The starting design was an antibody Fv directed at Cgi121, a regulatory protein of Methanocaldococcus jannaschii.

Target: MIIRGIRGARINNEIFNLGLKFQILNADVVATKKHVLHAINQAKTKKPIAKSFWMEILVRASGQRQIHEAIKIIGAKDGNVCLICEDEETFRKIYELIGGEIDDSVLEINEDKERLIREIFKIRGFGNVVERVLEKIALIELKKE

Starting design: VH: QVQLQESGPGLVKPSETLSLTCTVSGFSVSSYRLHWVRQAPGKGLEWLGVINPNGNTYYNTPFTSRLTISVDTSKNQFSLKLSSVTAADTAVYYCARSEQNAFLHWGQGTLVTVSS VL: EIVLTQSPDFQSVTPKEKVTITCRASQSIIFALHWYQQKPDQSPKLLIKHASILLSGIPSRFSGSGSGTDFTLTINSLEAEDAATYYCQQYDNKPWTFGQGTKLEIK

Computed backbone of the complex, before any changes:
């Protein structure tokens, strides 16, 4: 499984129609690679909310149970993205279509990104924003509806 | 047509600052990742650094204390300054534009000699 | 830092022969490698992107293969115009690095 940041991607909706095993997230809402790795682990181990493993990653990373809200929160837009692919061949095919430049620094926290993440995940108070996001996505099990 | 052209002095004295300008046409310097690459005579290519559209830079490790890459959007140019030069900095200097981390567009290169 | 080691450094080759140039990365770079051709007194020219994708306008006698740490550029019937120095470049992680180059000359 390959997880990489990409700077300046352009989302081509055709990527969703190729039957490929991947997920693509808005990197501006990703709280480092740890956030993604925890979402993947939950997608592997928890009772699925979504119909596919790849959509489950997006749902878990969003901290939402409703798929349309999850897509609204962390679904990829033109710009900085986190591309998650089953294998190298899938990564190559998607990357060729969306362009941009491989750059894992887009997954790191900066001041503007931390502010946005705190707002989106409704994180109040002090503490490491990454740890707070991990807590929020872990709490999705308590939102049984 | 996408074009890049290096300009600057061909001779620089040791300990001084090497200063080069890349003038571009066919695109805006503010829209692409722009690089400097050098090649010592008879040697291979060495990546020096990049400036991103947002103004952020990344310099190759040996150059982090000596290298500055900057952009002048009003002139559609970007520049290299390398301080405290020695004979080891003698090279052909290229400016280049990247897409998908590949250098598709290069300047013609300019030789800079560091000598007394 | 990712070191790219090319082999051979130099090769004298006969037209119409198959030529193989290798590039070995010091760590896995998946497919994050490009190949460039540089003729004397010219800027480098991109030949192959992402290890194996031939750029438009490059002759089909050129091909690239490999992933992980071991990569190969193949010229499958050398032409005289292919006499040049060839470089691999990795973009997996900064700083971006080039191999030391492989010079091909015609016998």
């Amino acid at each position: 499984m390959i997880i990489r940041g990409i700077r300046g991607a352009r989302i081509n909706n055709e990527i969703f129609n190729l039957g490929l095993k991947f997920q693509i997230l808005n990197a501006d809402v990703v709280a480092t690679k740890k956030h993604v790795l925890h979402a993947i682990n939950q997608a592997k181990t928890k009772k699925p909310i979504a119909k596919s493993f790849w959509m489950e990653i997006l749902v878990r990373a969003s901290g939402q149970r409703q798929i349309h809200e999850a897509i609204k929160i962390i679904g990829a837009k033109d710009g900085n993205v986190c591309l998650i692919c089953e294998d190298e061949e899938t990564f190559r095919k998607i990357y060729e279509l969306i362009g941009g430049e491989i750059d894992d620094s887009v997954l790191e926290i900066n001041e503007d990104k931390e502010r946005l993440i705190r707002e989106i995940f409704k994180i109040r108070g002090f503490g490491n924003v990454v740890e707070r996001v991990l807590e929020k996505i872990a709490l999705i099990e308590l939102k049984k509806e | 047509q996408v074009q890049l052209q290096e300009s600057g002095p061909g001779l620089v004295k040791p300990s001084e600052t090497l200063s080069l300008t890349c003038t571009v046409s066919g695109f805006s310097v503010s829209s692409y990742r722009l690089h400097w690459v050098r090649q010592a005579p008879g040697k291979g290519l060495e990546w020096l650094g990049v400036i991103n559209p947002n103004g952020n830079t990344y310099y190759n490790t040996p150059f982090t204390s000596r290298l500055t890459i900057s952009v002048d959007t009003s002139k559609n140019q970007f520049s290299l300054k390398l301080s405290s030069v020695t004979a080891a900095d003698t090279a052909v200097y290229y400016c280049a534009r990247s897409e998908q981390n590949a250098f598709l567009h290069w300047g013609q290169g300019t030789l800079v000699t560091v000598s007394s | 830092e990712i070191v790219l080691t090319q082999s051979p450094d130099f090769q004298s080759v006969t037209p119409k022969e198959k030529v193989t140039i290798t590039c070995r990365a010091s760590q896995s770079i998946i497919f994050a490698l490009h190949w460039y051709q540089q003729k004397p007194d010219q800027s480098p020219k991109l030949l192959i992107k992402h290890a194996s994708i031939l750029l438009s306008g490059i002759p089909s006698r050129f091909s690239g293969s490999g992933s992980g740490t071991d990569f190969t550029l193949t010229i499958n019937s050398l032409e005289a115009e292919d006499a040049a120095t060839y470089y691999c470049q990795q973009y997996d992680n900064k700083p971006w690095t080039f191999g030391q180059g492989t010079k091909l000359e015609i016998k």

Binder residues are prefixed VH or VL and numbered sequentially along each chain; unprefixed residues belong to the target. All structures and binding outcomes were computer predictions, not measurements.

VL Ile30, Phe31, His50 and Ile53 lay against a helical target face comprising Glu88, Phe91, Arg92 and Tyr95. VH Arg33, Gln100 and Asn101 met the adjoining target loop around Glu101, while VL Asp92 paired with Arg4 on a strand. Each variant was built on the best design so far, termed the template.

## Variant 1

VL I30N replaced a CDR-L1 isoleucine resting on Phe91. With it, the binder likely ranked far below the template. No reliable pose emerged; a polar amide may be poorly accommodated beside this aromatic ring.

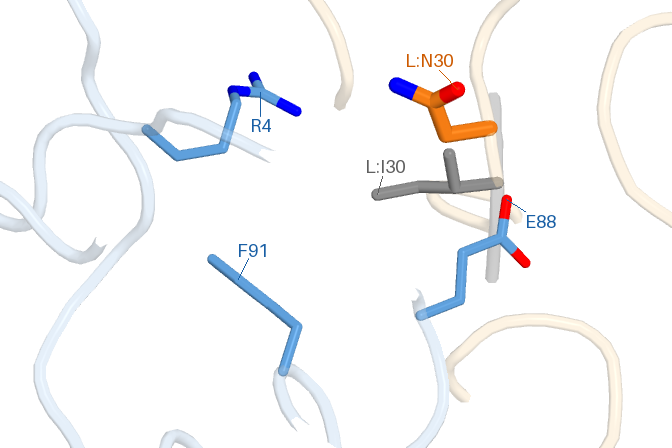
VL I30N near Glu88 and Phe91, with the old side chain gray, the new orange and target residues blue. Dashes in these pictures mark polar contacts in a single prediction; the discussion ignores those that don't recur across predictions.

## Variant 2

VL I53T + VL K94Q altered an isoleucine lying against Arg92 and a lysine paired with Asp103. The variant was predicted to be strongly affinity-enhancing and became the template. VL Thr53 hydrogen-bonded to Arg92, VL Gln94 only grazed Asp103, and the CDR-H3 backbone gained bonds to Glu101. These bonds may have outweighed the lost salt bridges to Asp103 and Glu96, though neither substitution was isolated.

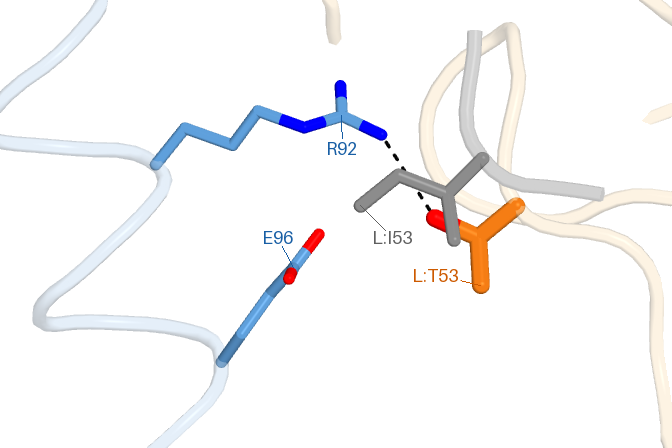
VL I53T with Arg92 and Glu96.

## Variant 3

VH N101W + VL D92W replaced an asparagine bonded to Tyr95, Glu101 and Ile102, and the aspartate paired with Arg4. The binder was expected to underperform the template. The pose shifted, with VL Trp92 covering Ile2, Arg4, Phe91 and Ile102, and VH Trp101 retaining only the Ile102 bond. Added bulk apparently could not replace the polar contacts.

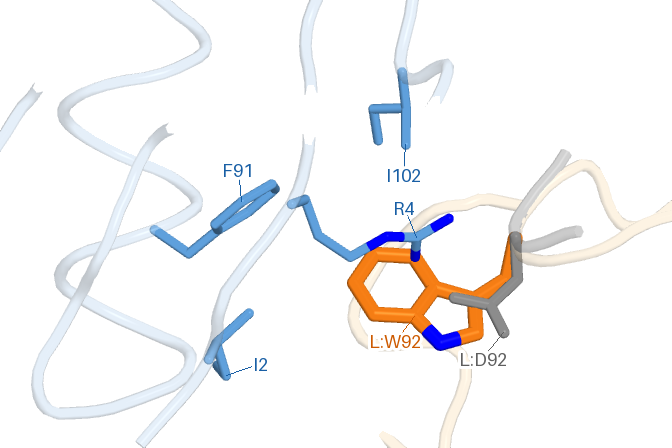
VL D92W with Ile2, Arg4, Phe91 and Ile102.

## Variant 4

VH N54L + VL H50E + VL W96H changed a histidine contacting Arg92, Tyr95 and Glu96, and two residues that skimmed Arg7 and Glu101. The modelled hold on the target was much weaker. No dependable pose was found; repulsion between VL Glu50 and target Glu96 was one possible cause.

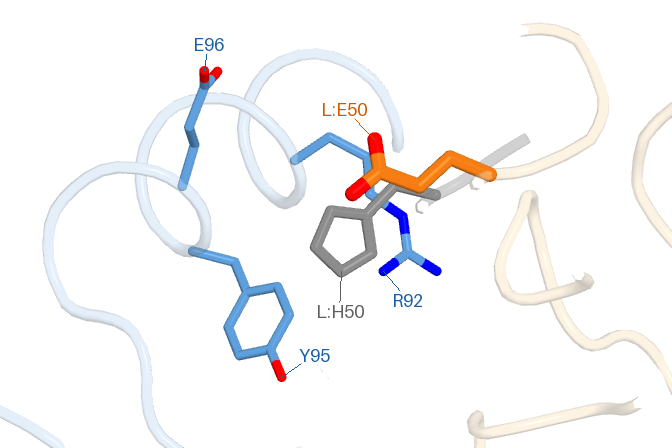
VL H50E with Arg92, Tyr95 and Glu96.

## Variant 5

VL I30G removed the side chain touching Glu88 and Phe91. Predicted affinity stayed about the same. Glycine scarcely reached Glu88, suggesting that this packing was dispensable and that asparagine had carried a penalty of its own.

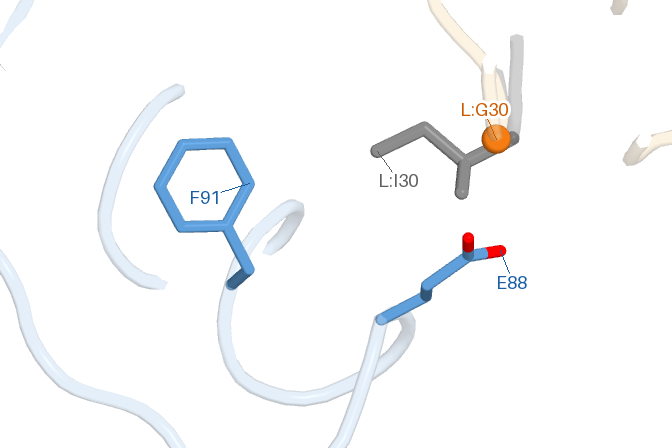
VL I30G with Glu88 and Phe91.

## Variant 6

VH R33H + VL I30R + VL D92E changed the arginine bridging Glu101 and Asp103, the isoleucine on Glu88 and Phe91, and the partner of Arg4. The binder likely ranked below the template. VL Arg30 paired with Glu88, but VH His33 formed no salt bridges and VL Glu92 hardly met Arg4, so the lost ion pairs probably dominated.

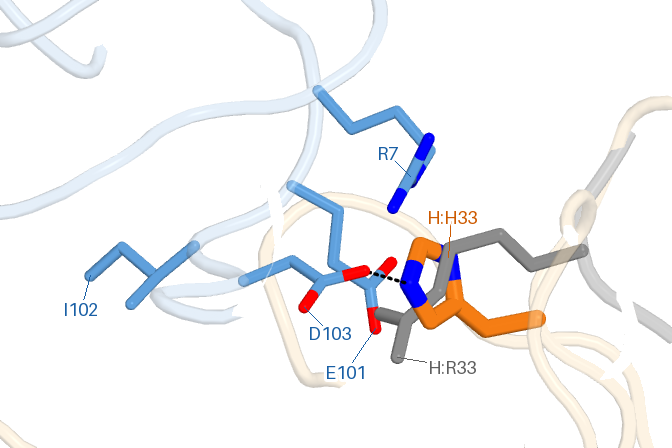
VH R33H with Arg7, Glu101 and Asp103.

## Variant 7

VH Q100N shortened a CDR-H3 glutamine that lay on Tyr95 and Gly99 and bonded through its backbone to Glu101. It was computed to be affinity-lowering. Asparagine traded these contacts for a bond to the Gly100 backbone, perhaps loosening the fit around Glu101.

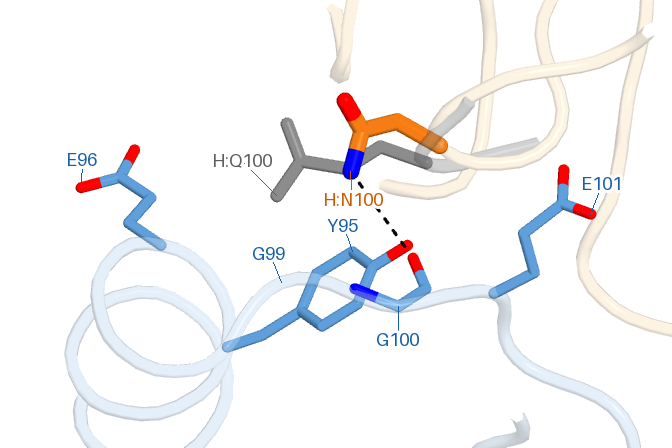
VH Q100N with Tyr95, Gly99, Gly100 and Glu101.

## Variant 8

VH R33Y replaced the arginine that paired with Glu101 and Asp103 beside the like-charged Arg7. The binder was expected to fall far short of the template. Tyrosine touched all three and hydrogen-bonded to Arg7 and Asp103, implying that contact alone could not replace the positive charge.

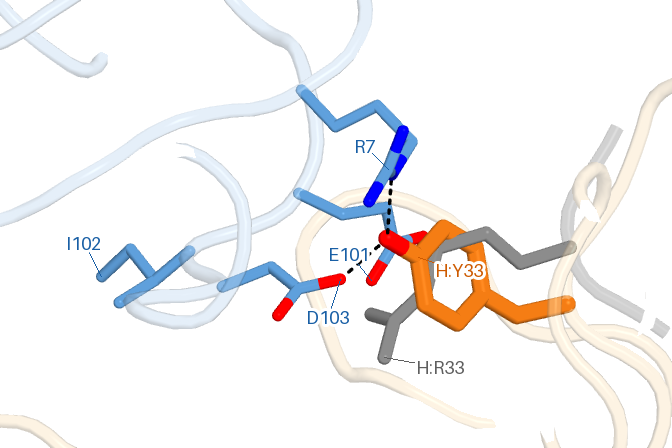
VH R33Y with Arg7, Glu101 and Asp103.

## Variant 9

VH R33Q + VH N52R + VL H50Y altered that same arginine, an asparagine against Arg7, and the histidine on the helix. The predicted hold was much weaker, and the binder could not be placed reliably. Removing a cation from the acidic loop while adding one beside Arg7 plausibly contributed.

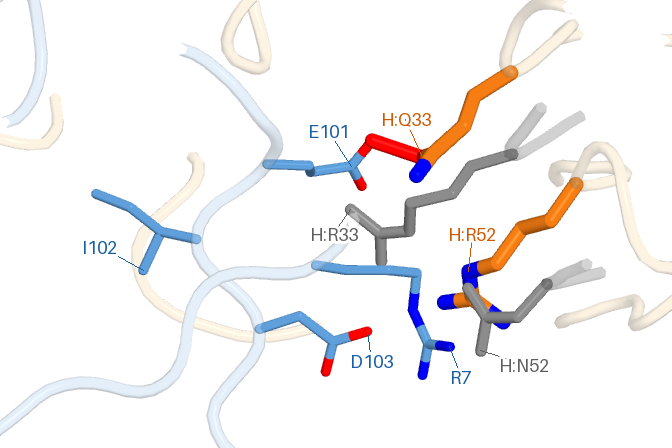
VH R33Q + VH N52R with Arg7, Glu101 and Asp103.

## Variant 10

VH S98Y enlarged a CDR-H3 serine hydrogen-bonded to Glu101. Predicted affinity dropped sharply. The pose was uncertain, but the ring may have been too large for this position.

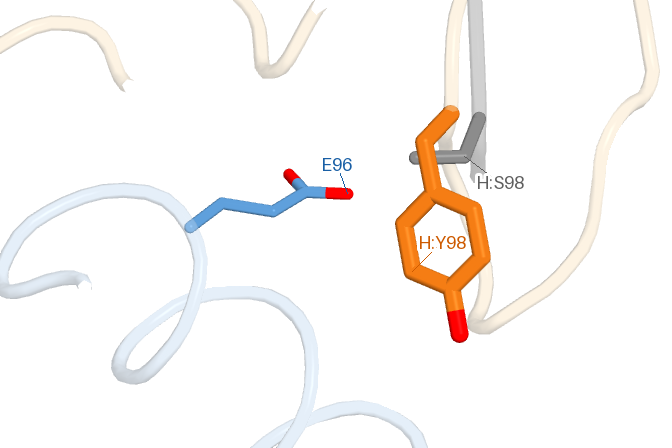
VH S98Y with Glu96, the old binder overlaid on the new pose.

## Variant 11

VH Q100N + VL Y91F changed the glutamine on Tyr95 and Gly99 and a CDR-L3 tyrosine on Ile102. The binder likely ranked far below the template. VL Phe91 still met Ile102, while VH Asn100 lacked the glutamine's packing. The contacts did not explain why the loss exceeded that of VH Q100N alone.

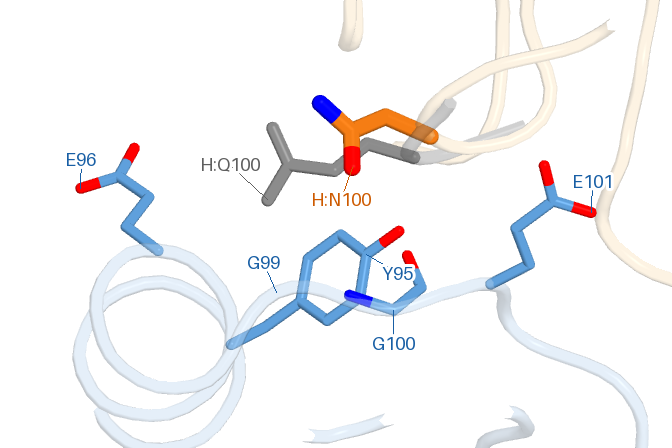
VH Q100N with Tyr95, Gly99 and Glu101.

## Variant 12

VH N54E replaced a CDR-H2 asparagine that only brushed Arg7. It was predicted to be affinity-enhancing and entered the template. Glutamate formed a salt bridge with Arg7, probably helping by offsetting a positive charge held close to VH Arg33.

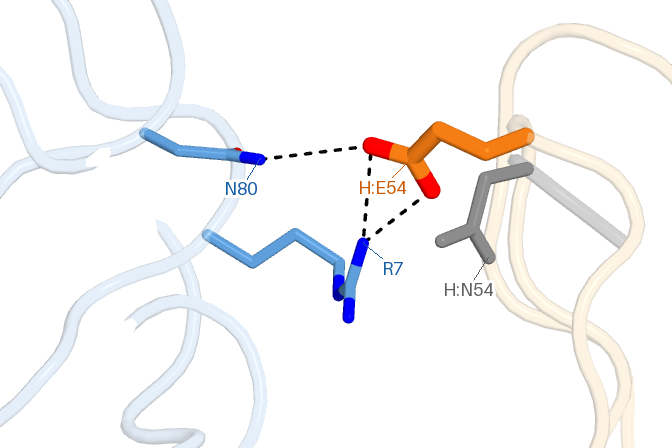
VH N54E with Arg7 and Asn80.

## Variant 13

VH E54D + VH E99Q + VH Q100N changed the new Arg7 partner, a glutamate grazing Glu101, and the glutamine backbone-bonded to Glu101. The binder was expected to trail the template slightly. The salt bridge persisted and both CDR-H3 backbones bonded to Glu101, but VL His50 left Tyr95, possibly explaining the small cost.

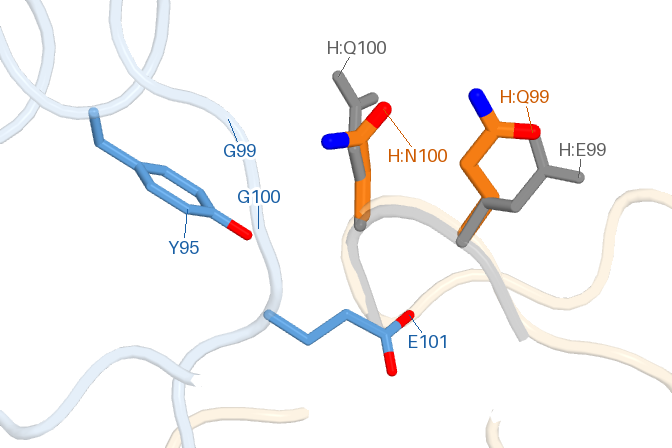
VH E99Q + VH Q100N with Tyr95, Gly99 and Glu101.

## Variant 14

VH E54D + VH Q100N + VL S52D altered the same partners of Arg7 and Glu101, plus a serine hydrogen-bonded to Arg92. The modelled hold was essentially unchanged. VL Asp52 formed a salt bridge with Arg92, which may have balanced lost packing on Glu88, Tyr95 and Ile102.

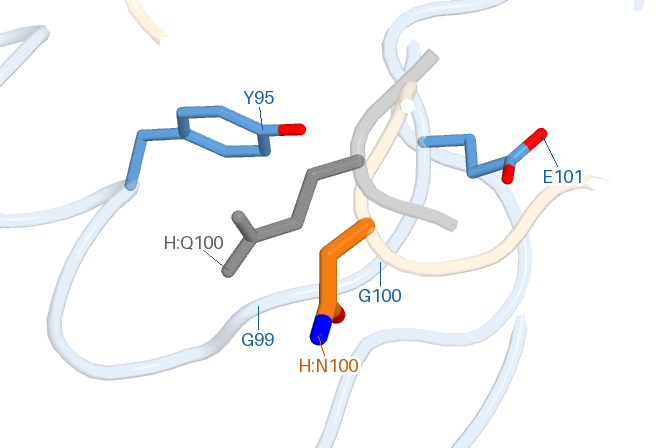
VH Q100N with Tyr95, Gly100 and Glu101.

## Variant 15

VH E54D + VL Y91F shortened the acid on Arg7 and removed the hydroxyl from the ring on Ile102. Predicted affinity stayed about level. Both contacts survived, suggesting that this template did not need the hydroxyl.

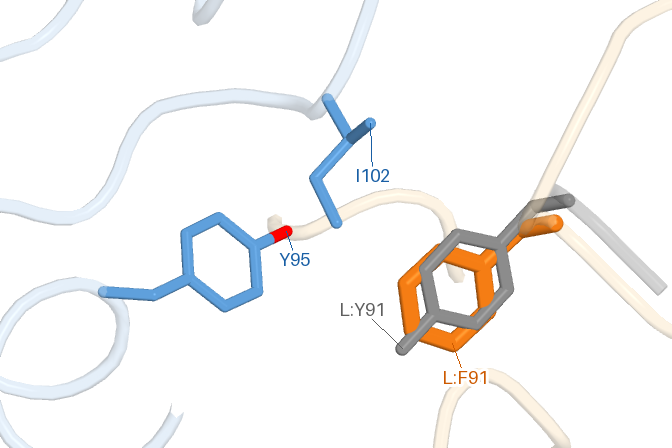
VL Y91F with Tyr95 and Ile102.

## Variant 16

VH E54D alone shortened the glutamate paired with Arg7. The binder likely ranked alongside the template. Aspartate kept the salt bridge, so charge appeared to matter more than reach.

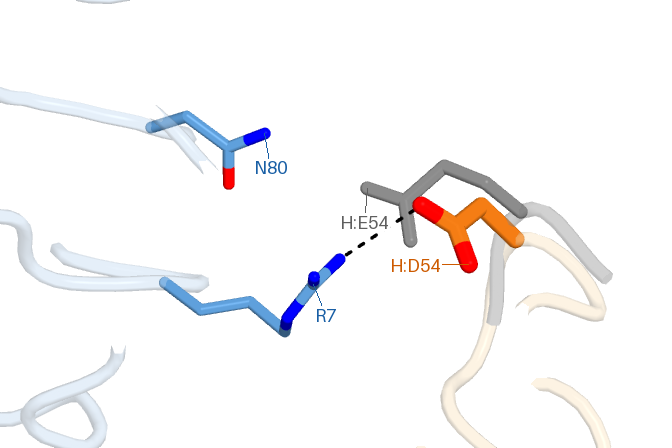
VH E54D with Arg7 and Asn80.

## Variant 17

VH R33N + VH E54D changed the arginine bridging Glu101 and Asp103, and the acid on Arg7. The variant was computed to be affinity-lowering. VH Asn33 hydrogen-bonded to Glu101 but made neither salt bridge. Because VH E54D alone was neutral, loss of the arginine was the probable cause.

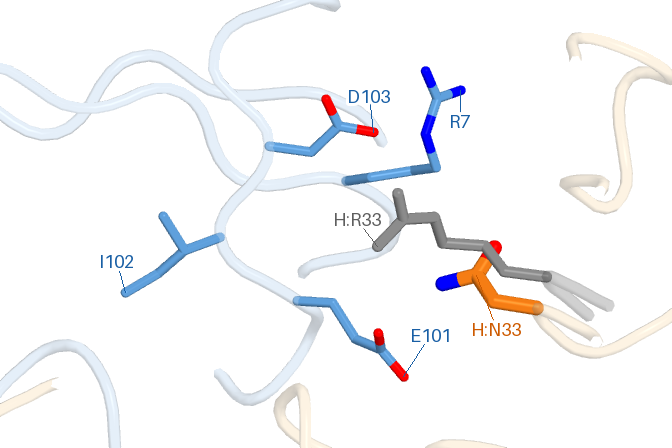
VH R33N with Arg7, Glu101 and Asp103.

## Variant 18

VH N52D + VH E54D + VH N101D altered two neighbours of Arg7 and the asparagine bonded to Tyr95, Glu101 and Ile102. The predicted hold was much weaker, without a trustworthy pose. VH Asp101 may have repelled target Glu101, although VH N52D could also have contributed.

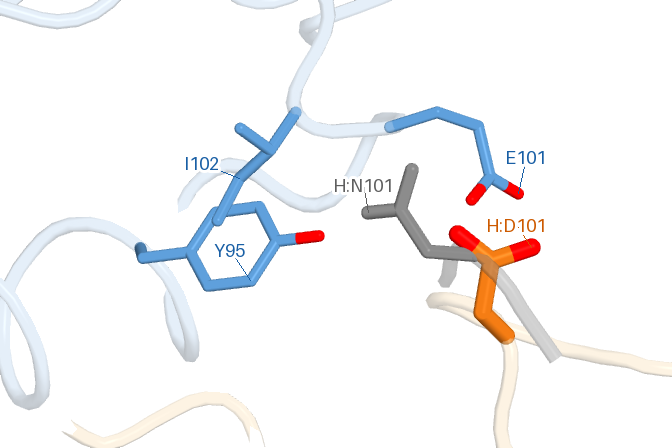
VH N101D with Tyr95, Glu101 and Ile102.

## Variant 19

VH E54D + VL I30F + VL A32L changed the Arg7 partner, the isoleucine on Glu88 and Phe91, and an alanine with no stable target contact. Predicted affinity rose slightly, and this became the template. VH Asp54 kept its salt bridge, VL Phe30 met Ile2 and Glu88, and VL Leu32 reached Phe91. Broader nonpolar coverage probably helped, though the two VL substitutions were not separated.

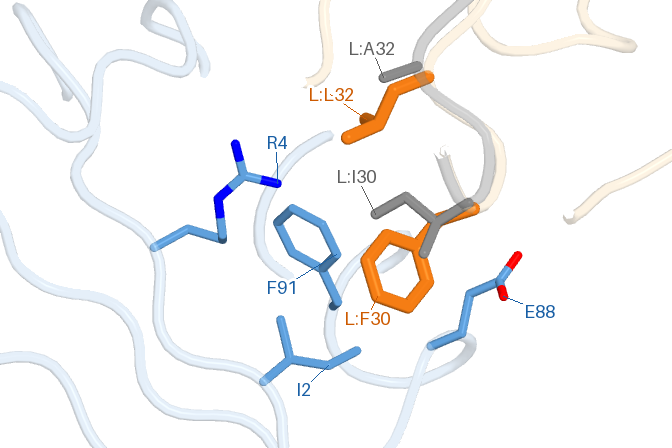
VL I30F + VL A32L with Ile2, Glu88 and Phe91.

## Final design and target preferences

Variant 19 was the best overall, with predicted binding far above that of the start. It carried VH N54D + VL I30F + VL A32L + VL I53T + VL K94Q.

Final design: VH: QVQLQESGPGLVKPSETLSLTCTVSGFSVSSYRLHWVRQAPGKGLEWLGVINPDGNTYYNTPFTSRLTISVDTSKNQFSLKLSSVTAADTAVYYCARSEQNAFLHWGQGTLVTVSS VL: EIVLTQSPDFQSVTPKEKVTITCRASQSIFFLLHWYQQKPDQSPKLLIKHASTLLSGIPSRFSGSGSGTDFTLTINSLEAEDAATYYCQQYDNQPWTFGQGTKLEIK

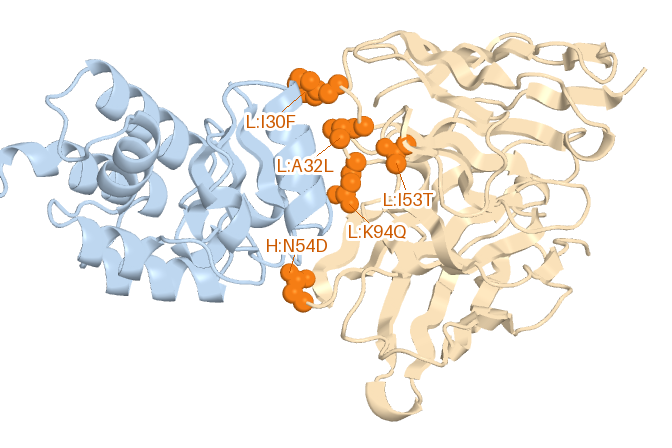
The final complex, with the target pale blue, the binder pale orange and side chains differing from the start as orange spheres.

The predictions favored matched charges: arginine at VH 33 for Glu101 and Asp103, either acid at VH 54 for Arg7 and, less directly, aspartate at VL 92 for Arg4. Around Glu101 they favored neutral polar side chains, namely VH Ser98, VH Asn101 and, depending on context, VH Gln100. Arg92 was well served by small polar groups at VL 52 and 53, beside VL His50. Aromatic or aliphatic residues at VL 30 to 32 suited the Ile2 and Phe91 patch, as did an aromatic ring at VL 91 against Ile102.

The predictions disfavored replacing VH Arg33, tyrosine at VH 98 and asparagine at VL 30. Combined variants also cautioned against acids at VH 101 or VL 50, arginine at VH 52, and exchanging polar anchors for tryptophan.